# Antibody Fv variants against a Burkholderiales DUF2158 domain-containing protein

Target, a DUF2158 domain-containing protein (residues unprefixed): MSQSARITGPVVYREGDGPNITIPEGPIEFQESEFDVTLSWSEGDTRGVTAIPLSDFHRYLAARAIQVEGQPS

Starting Fv (heavy chain H:, light chain L:, each numbered sequentially): VH: QVQLVQSGSEVKKPGASVKVSCKASGYTDDDYYTSWVRQAPGQGLEWMGWIIPISGYRKYGNNLQGRVTVTTDTSTATAYMEVRSLTSDDTAVYYCARTTVYLDEEDRIVWGQGTLVTVSS VL: DVVMTQSPLSLPVTLGQPASISCRSSQSLLSLNGNNILNWFQQRPGQSPRRLIYKASIRDSGVPDRFSGSGSGTTFTLKISRVEAEDVGIYYCMQSQTAPHTFGQGTKVEIK

The two are predicted to dock like this:
């Protein structure tokens, strides 16, 4: 079950050894598992999707780069 | 090695509340989360919820709606779980578990010893 | 909620023989990065639970190599290659792909 959040600051992710990719500011959906968080967002006509480590997601929440809707941080 | 020590057993009447503590010995950084699991007598395990202290993020089991609160006090390395409006169905052993968010090779999950809460009239 | 179904619920075994426990989920536990977010726990009599396996097949630190996990998607198996007396207890699968995290009913392993 996915939940809603917003990107309100710099958030990046990497797949493997690839370059850092910036997630655009704005609404996202996320699904949190025990080990990682899957994020999805809209970029024009397409959707971005990635998984980041659980720790990275919660560091972004602490930094207020991601803000979860309906639950204060 | 981190150890978790939970508060002692409690006997409560229906309608009361209980707050169980779970203290970590030795310092750990903010890169962990605490889960709470309970086990009614003779029954299986039930996930109650978790808290990620670095962000304050919490999530609870659906069958517990509105009655459970989990918190942390990072200055004392202690997690808390409170159940309000107790009924006899809440009689169980309550366990805390701490999981390191950065999964290195050793001691990734540690369990408390359990706290028996008995709810009786 | 994701329903986890274990079989058998009772498993009498002979010392030194293999044991196998099945776990089925009502939804796929396969994450977008290819991991199956399925855990196996052991609870010895009178003790707290202990994690044996995470991500379906990875043994936790200090878990003997006679324990192994396999499976993908909705079907998973825990195997004990040679049961020892200390393996008596109740074994639970648990999905943690989505909250609420949910356990199977448990499989009681005992020596016959």
């Amino acid at each position: 079950m996915s939940q809603s959040a917003r990107i309100t600051g710099p958030v990046v992710y990497r797949e493997g050894d690839g370059p850092n990719i910036t997630i655009p500011e704005g609404p996202i959906e996320f699904q949190e598992s025990e080990f990682d968080v899957t994020l999805s967002w809209s970029e024009g006509d397409t959707r971005g999707v990635t998984a980041i480590p659980l720790s990275d997601f919660h560091r972004y929440l602490a930094a207020r780069a991601i803000q979860v809707e309906g639950q204060p941080s | 090695q981190v150890q978790l020590v939970q508060s002692g057993s409690e006997v409560k009447k229906p309608g009361a509340s209980v707050k169980v503590s779970c203290k970590a010995s030795g310092y750990t950084d903010d890169d962990y989360y605490t889960s709470w699991v309970r086990q009614a007598p003779g029954q299986g395990l039930e996930w109650m919820g978790w808290i990620i202290p670095i962000s304050g993020y919490r999530k609870y089991g659906n069958n517990l709606q509105g009655r459970v609160t989990v918190t942390t006090d990072t200055s004392t390395a202690t997690a808390y779980m409170e159940v309000r409006s107790l009924t006899s169905d809440d009689t169980a052993v309550y366990y805390c578990a701490r999981t390191t968010v950065y999964l290195d090779e050793e001691d990734r999950i540690v369990w408390g010893q359990g706290t028996l809460v008995t709810v009786s009239s | 909620d994701v329903v986890m179904t274990q079989s058998p619920l009772s498993l009498p075994v002979t010392l030194g023989q293999p044991a196998s426990i099945s776990c089925r989920s009502s939804q796929s536990l396969l994450s977008l990065n290819g991991n199956n977010i399925l855990n196996w726990f052991q609870q010895r009599p009178g003790q707290s639970p202990r994690r044996l396996i995470y991500k379906a097949s990875i043994r936790d630190s200090g878990v003997p190599d006679r324990f192994s996990g396999s499976g993908s998607g909705t079907t998973f198996t825990l195997k004990i290659s040679r049961v020892e007396a200390e393996d008596v207890g109740i074994y639970y699968c648990m999905q943690s792909q989505t909250a609420p995290h949910t356990f199977g009913q448990g499989t009681k392993v005992e020596i016959k």

All structures and effects described here are unverified predictions from a structural model, not measurements.

## Variant 1: H:S55R

Taken alone, H:S55R is predicted to bind less tightly than the starting design. The CDR-H2 serine hydrogen-bonds to H58 and packs against H58 and L61 on the target's helix. With arginine, the model finds no reliable binding pose, perhaps because this snug site suits only a very small side chain. H:S55 stays.

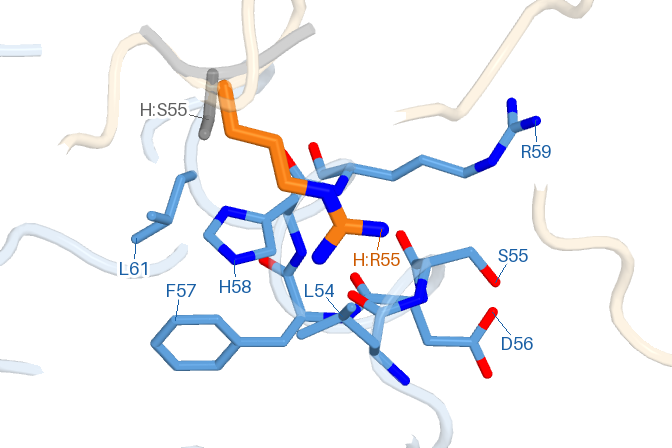
H:S55R overlaid on the earlier design's pose near H58, R59 and L61, with the old side chain gray, the new one orange and target residues blue. The close-ups each come from a single predicted structure, whose polar contacts are dashed; the description keeps to bonds found in a majority of the models.

## Variant 2: H:I54L

Given H:I54L, predicted binding drops. This CDR-H2 isoleucine rests against H58, whereas the leucine variant cannot be placed confidently. Leucine is equally large and hydrophobic, so the loss of branching at the beta carbon may be what matters. H:I54 stays.

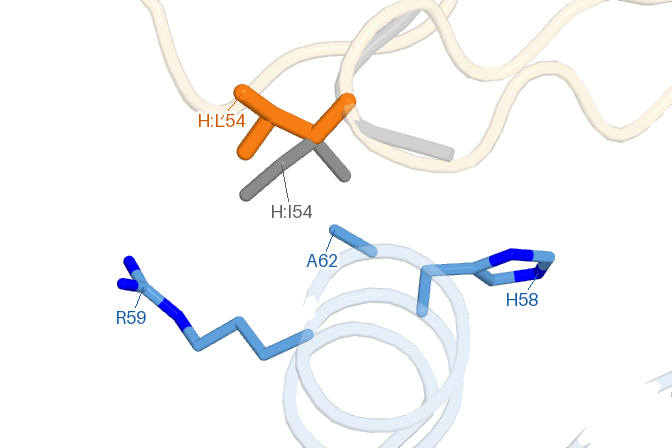
H:I54L overlaid on the earlier design's pose near H58, R59 and A62.

## Variant 3: H:L103F

Set against the best design so far, H:L103F is computed to be the inferior binder. The CDR-H3 leucine has no persistent target contact, yet phenylalanine leaves the pose uncertain. The contacts do not explain this, and the mutation is dropped.

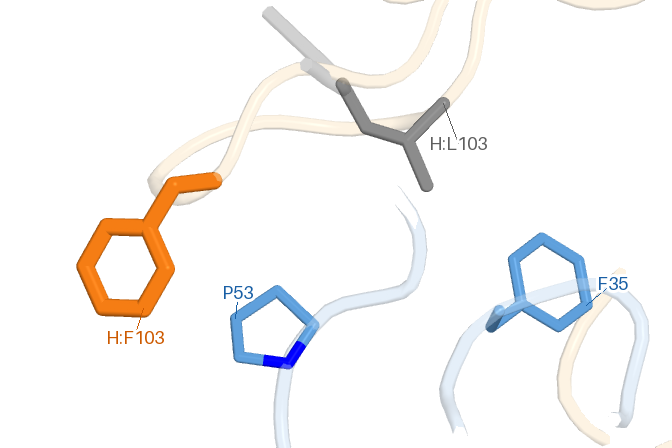
H:L103F overlaid on the earlier design's pose near F35 and P53.

## Variant 4: H:V101L

If H:V101L is introduced, binding is expected to improve. Both valine and leucine at this CDR-H3 position lie against the target's helical L54 and S55. The partners are unchanged, but the longer side chain probably fills the space beside L54 more fully. H:V101L is carried forward.

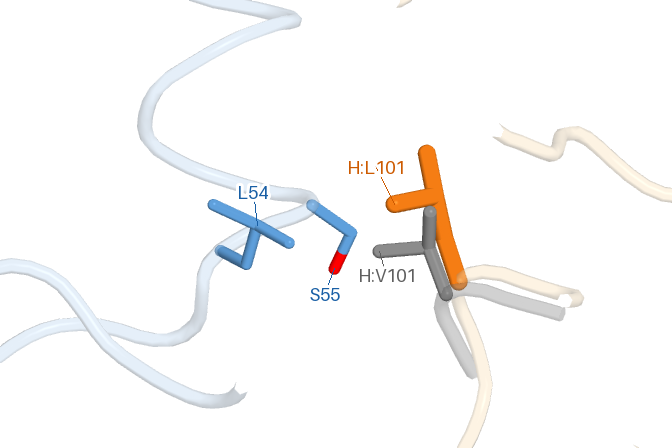
H:V101L with target L54 and S55.

## Variant 5: L:I37L

On its own, L:I37L is predicted to bind far less tightly than the best design so far. The CDR-L1 isoleucine sits against S33 and F35 in a target loop, and leucine yields no dependable pose. The fit against this loop seems to require a particular shape as well as hydrophobicity. L:I37 stays.

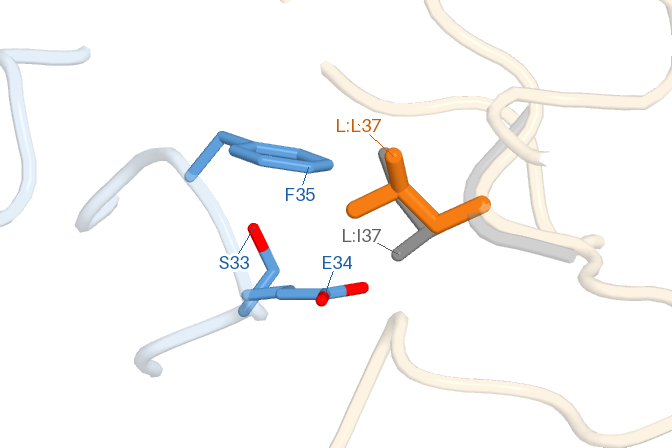
L:I37L with target S33, E34 and F35.

## Variant 6: H:S55T

With H:S55T, modelled binding drops sharply. Threonine keeps a hydroxyl that could in principle bond to H58, but the complex no longer settles into a clear pose. Together with the arginine result, this suggests that the site beside H58 and L61 has no room even for an extra methyl group. Serine is retained.

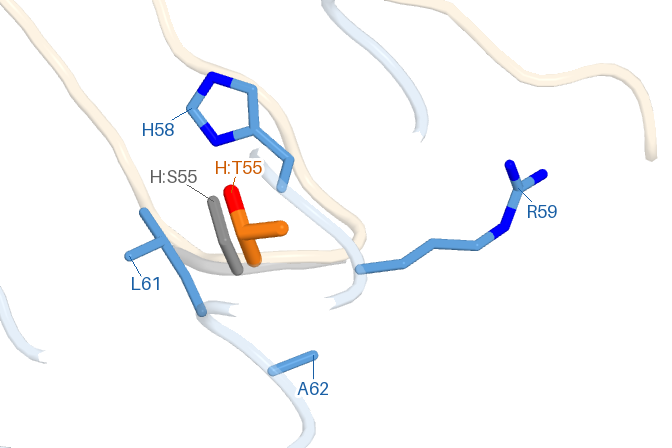
H:S55T overlaid on the earlier design's pose near H58, L61 and A62.

## Variant 7: H:I52F

Compared with the best design so far, H:I52F is predicted to be superior. In CDR-H2, isoleucine touches only H58, while phenylalanine spans L54 and H58, plausibly covering more of the helix face with its flat ring.

Nearby, H:Y57 gains packing with V68, H:K59 meets Q3, and the H:R58 backbone hydrogen-bonds to Q71, although H:Y33 stops packing against E34. H:I52F is carried forward.

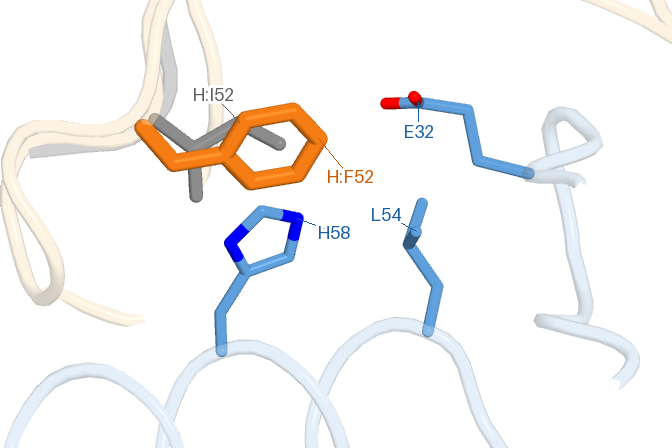
H:I52F with target E32, L54 and H58.

## Variant 8: H:Y33I

If H:Y33I is introduced, binding is expected to weaken. The CDR-H1 tyrosine hydrogen-bonds to E34 and touches L54, and isoleucine keeps only the L54 contact. The H:Y57 bond to E32 and the H:K59 contact with Q3 also disappear. These losses together appear to outweigh the relief of a like-charge approach between H:D107 and E34. H:Y33 stays.

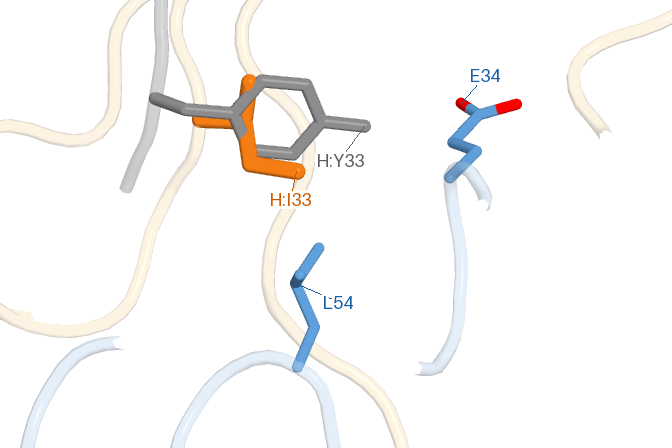
H:Y33I with target E34 and L54.

## Variant 9: H:I54V and L:L32W

Taken together, H:I54V and L:L32W are predicted to bind about as tightly as the best design so far. Valine, beta-branched like isoleucine, preserves the H58 contact. In CDR-L1, leucine lies on the strand residues T50 and A51, while tryptophan lies on V49 and A51.

The H:Y33 bond to E34 and an H:L103 contact with P53 are lost. The mutations could each be neutral or could offset one another, and neither is kept.

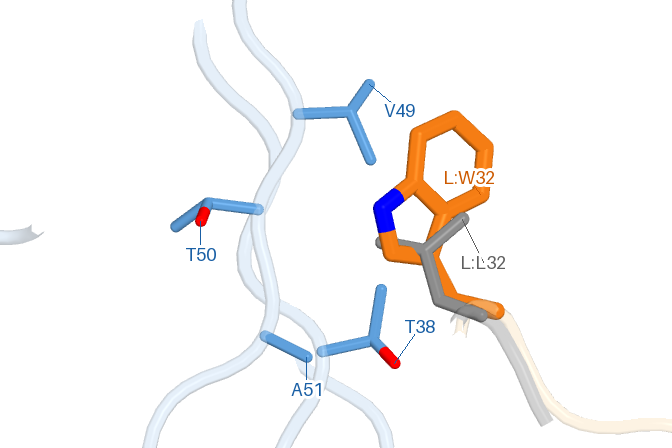
L:L32W with target T38, V49, T50 and A51.

## Variant 10: H:Y102T and H:D107N

Given H:Y102T and H:D107N, both in CDR-H3, predicted binding rises. Neither tyrosine nor threonine at H:102 makes a lasting target contact. H:D107 touches F35 but puts a negative charge near E34, whereas neutral asparagine keeps the F35 contact without that repulsion. H:L103 loses contact with P53.

Charge relief is a plausible explanation, but the pairing prevents crediting either mutation alone. Both are carried forward.

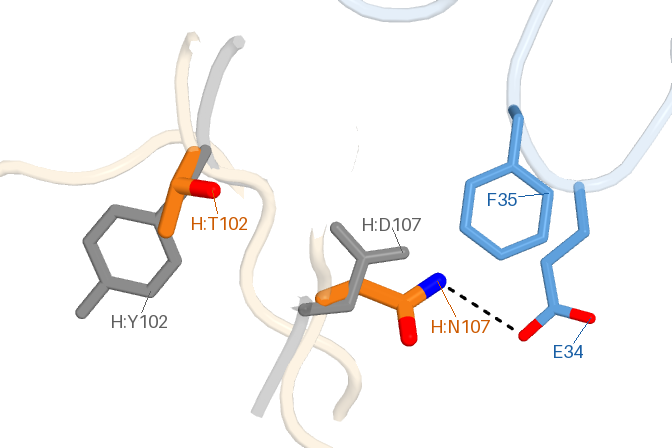
H:D107N and H:Y102T with target E34 and F35.

## Variant 11: H:F52N

Set against the best design so far, H:F52N is computed to bind far more weakly. Phenylalanine covers L54 and H58, and with asparagine no convincing pose emerges. A small polar amide is probably a poor substitute for the ring on this surface. H:F52 stays.

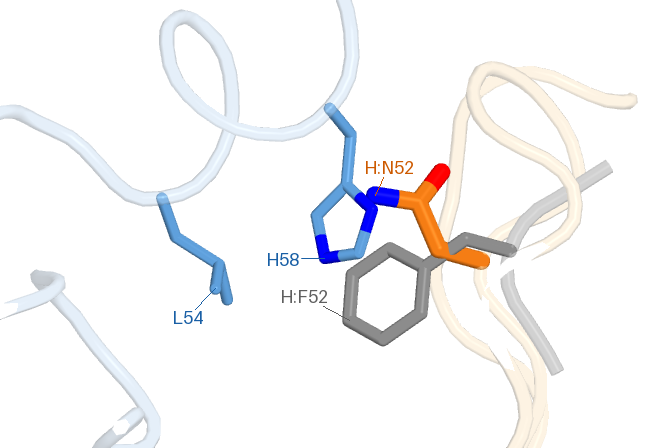
H:F52N overlaid on the earlier design's pose near L54 and H58.

## Variant 12: H:F52S and L:T98Q

If H:F52S and L:T98Q are introduced, binding is expected to weaken greatly. Serine at H:52 still touches H58 but loses L54. In CDR-L3, threonine rests on Q31, while glutamine only grazes M1, Q31 and E32. New packing of H:W50 with L54 and H:Y57 with F30 does not make up the difference.

The outcome fits a need for hydrophobic bulk at H:52, although either mutation could contribute. Both are dropped.

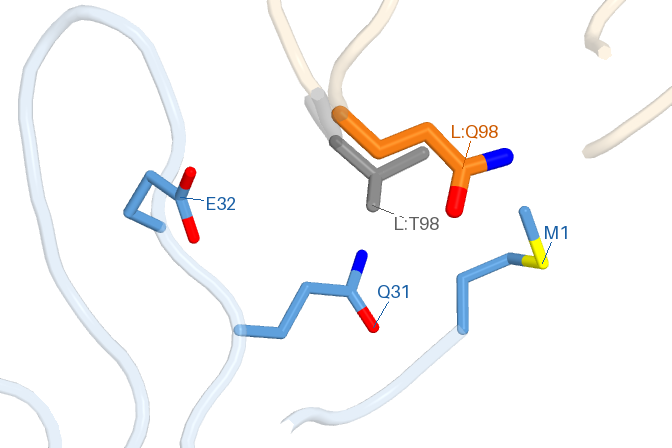
L:T98Q with target M1, Q31 and E32.

## Variant 13: H:R58P

Taken alone, H:R58P is predicted to bind less tightly than the best design so far. This CDR-H2 arginine hydrogen-bonds to Q71 through its backbone. Proline, which lacks an amide hydrogen and restricts the backbone, makes no stable contact.

Neighbouring H:Y57 loses both its bond and its packing with E32, though H:K59 gains a hydrogen bond to Q3. A disturbed backbone is the likely cost, and H:R58 stays.

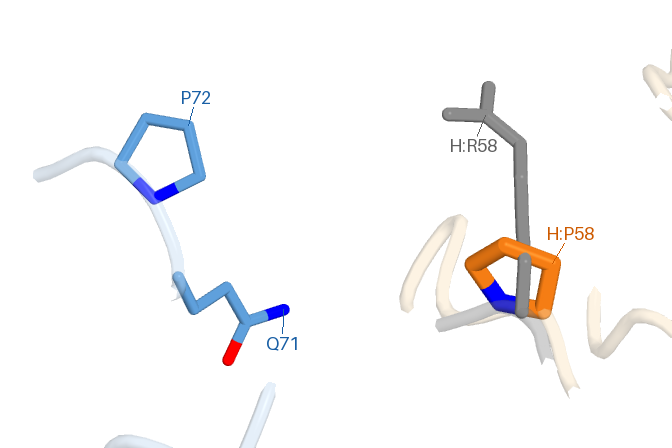
H:R58P with target Q71 and P72.

## Variant 14: L:K55S

With L:K55S, modelled binding drops. The CDR-L2 lysine packs against F35, probably through its long aliphatic stem, and serine scarcely reaches the ring. The H:Y33 bond to E34 and an H:I54 contact with R59 also go. Side-chain length seems useful here, and L:K55 stays.

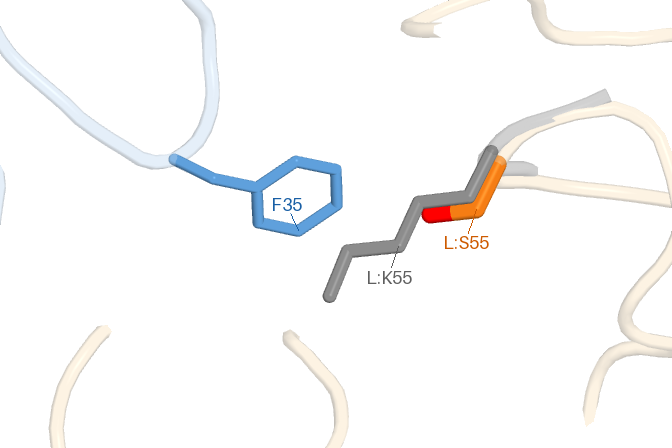
L:K55S with target F35.

## Variant 15: H:R58S

H:R58S and the best design so far are about indistinguishable in predicted binding. Serine keeps the backbone hydrogen bond to Q71, although H:Y57 stops packing against E32. Alongside the proline result, this suggests that the backbone matters more here than the side chain. The mutation is not adopted.

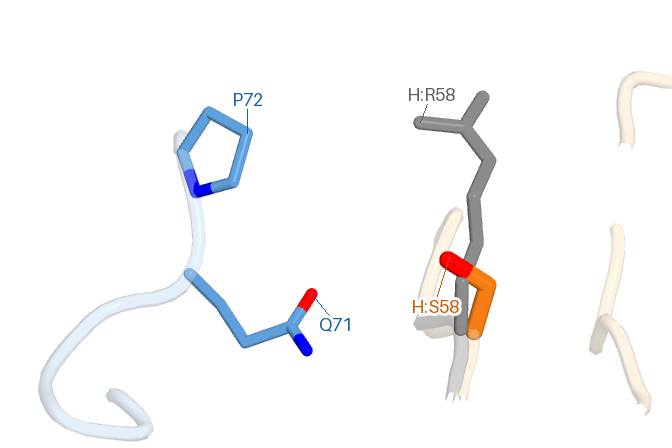
H:R58S with target Q71 and P72.

## Variant 16: L:H101L

If L:H101L is introduced, binding is expected to improve. Neither histidine nor leucine at this CDR-L3 position holds a contact with the target, so the effect is presumably indirect.

Nearby L:A99 gains a backbone-to-backbone hydrogen bond with E32, and H:L103 regains P53, while H:Y33 and L:N39 lose their bonds to E34. Leucine may settle CDR-L3 closer to the target's strand. L:H101L is carried forward.

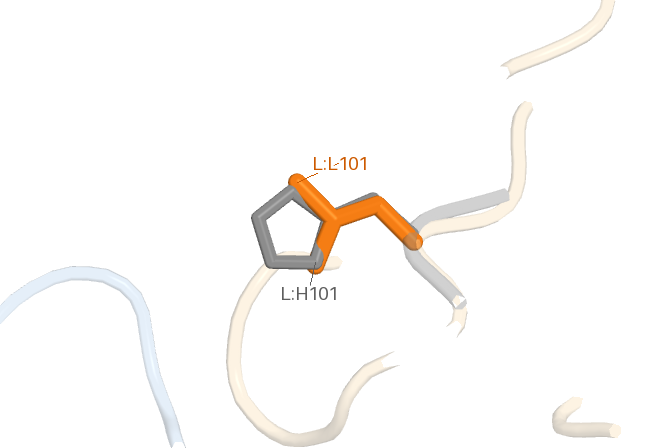
L:H101L, with no target residue close enough to be drawn.

## Variant 17: H:K59E

On its own, H:K59E is predicted to bind far less tightly than the best design so far. The CDR-H2 lysine lies against Q3, and glutamate leaves the complex without a trustworthy pose. Reversing the charge near the acidic E32 may introduce repulsion. H:K59 stays.

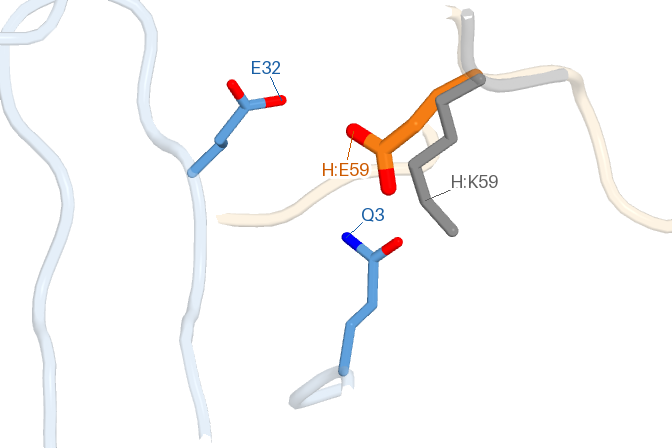
H:K59E overlaid on the earlier design's pose near Q3 and E32.

## Variant 18: H:R58K

Given H:R58K, predicted binding stays about level. Lysine preserves the backbone hydrogen bond to Q71, as serine does, again suggesting that the side chain contributes little. H:R58 is retained.

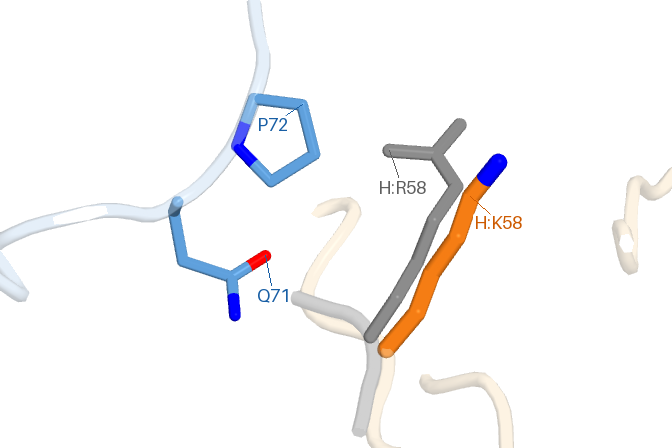
H:R58K with target Q71 and P72.

## The final design and what the target favors

The best design overall is variant 16, which carries H:I52F, H:V101L, H:Y102T, H:D107N and L:H101L. It is predicted to bind far better than the starting Fv, with a confidently modelled interface.

Final sequence: VH: QVQLVQSGSEVKKPGASVKVSCKASGYTDDDYYTSWVRQAPGQGLEWMGWIFPISGYRKYGNNLQGRVTVTTDTSTATAYMEVRSLTSDDTAVYYCARTTLTLDEENRIVWGQGTLVTVSS VL: DVVMTQSPLSLPVTLGQPASISCRSSQSLLSLNGNNILNWFQQRPGQSPRRLIYKASIRDSGVPDRFSGSGSGTTFTLKISRVEAEDVGIYYCMQSQTAPLTFGQGTKVEIK

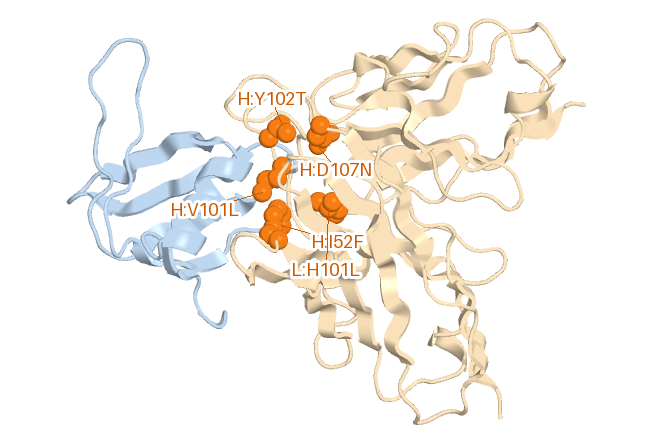
The whole final complex, with the target pale blue, the binder pale orange and side chains that differ from the start as orange spheres.

On the target's helix, the predictions favor hydrophobic cover: an aromatic ring at H:52 across L54 and H58, and leucine at H:101 against L54 and S55. Beside H58 they favor a beta-branched residue at H:54 and a small serine at H:55. H:D31 adds a salt bridge to R59.

Around the target's loop, F35 is enclosed by L:I37, L:Y54, L:K55 and H:N107, with isoleucine's shape and lysine's length apparently preferred. E34 takes hydrogen bonds from L:S96 and H:N107 and a salt bridge from L:R51, which suggests neutral polar or positive partners suit it. H:Y33 is favored over isoleucine, even though its bond to E34 is absent from the final model.

Elsewhere, H:Y57 bonds to Q3 and packs broadly from F30 and E32 to V68 and Q71, while L:L32 covers T38, T50 and A51. Backbone bonds join L:A99 to E32 and H:R58 to Q71, and H:58 accepts arginine, lysine or serine.

The predictions disfavor acidic side chains near E32 and probably E34, small polar residues at H:52, added bulk at H:55, phenylalanine at H:103 and proline at H:58. They also argue against seemingly conservative isoleucine-to-leucine swaps at H:54 and L:37.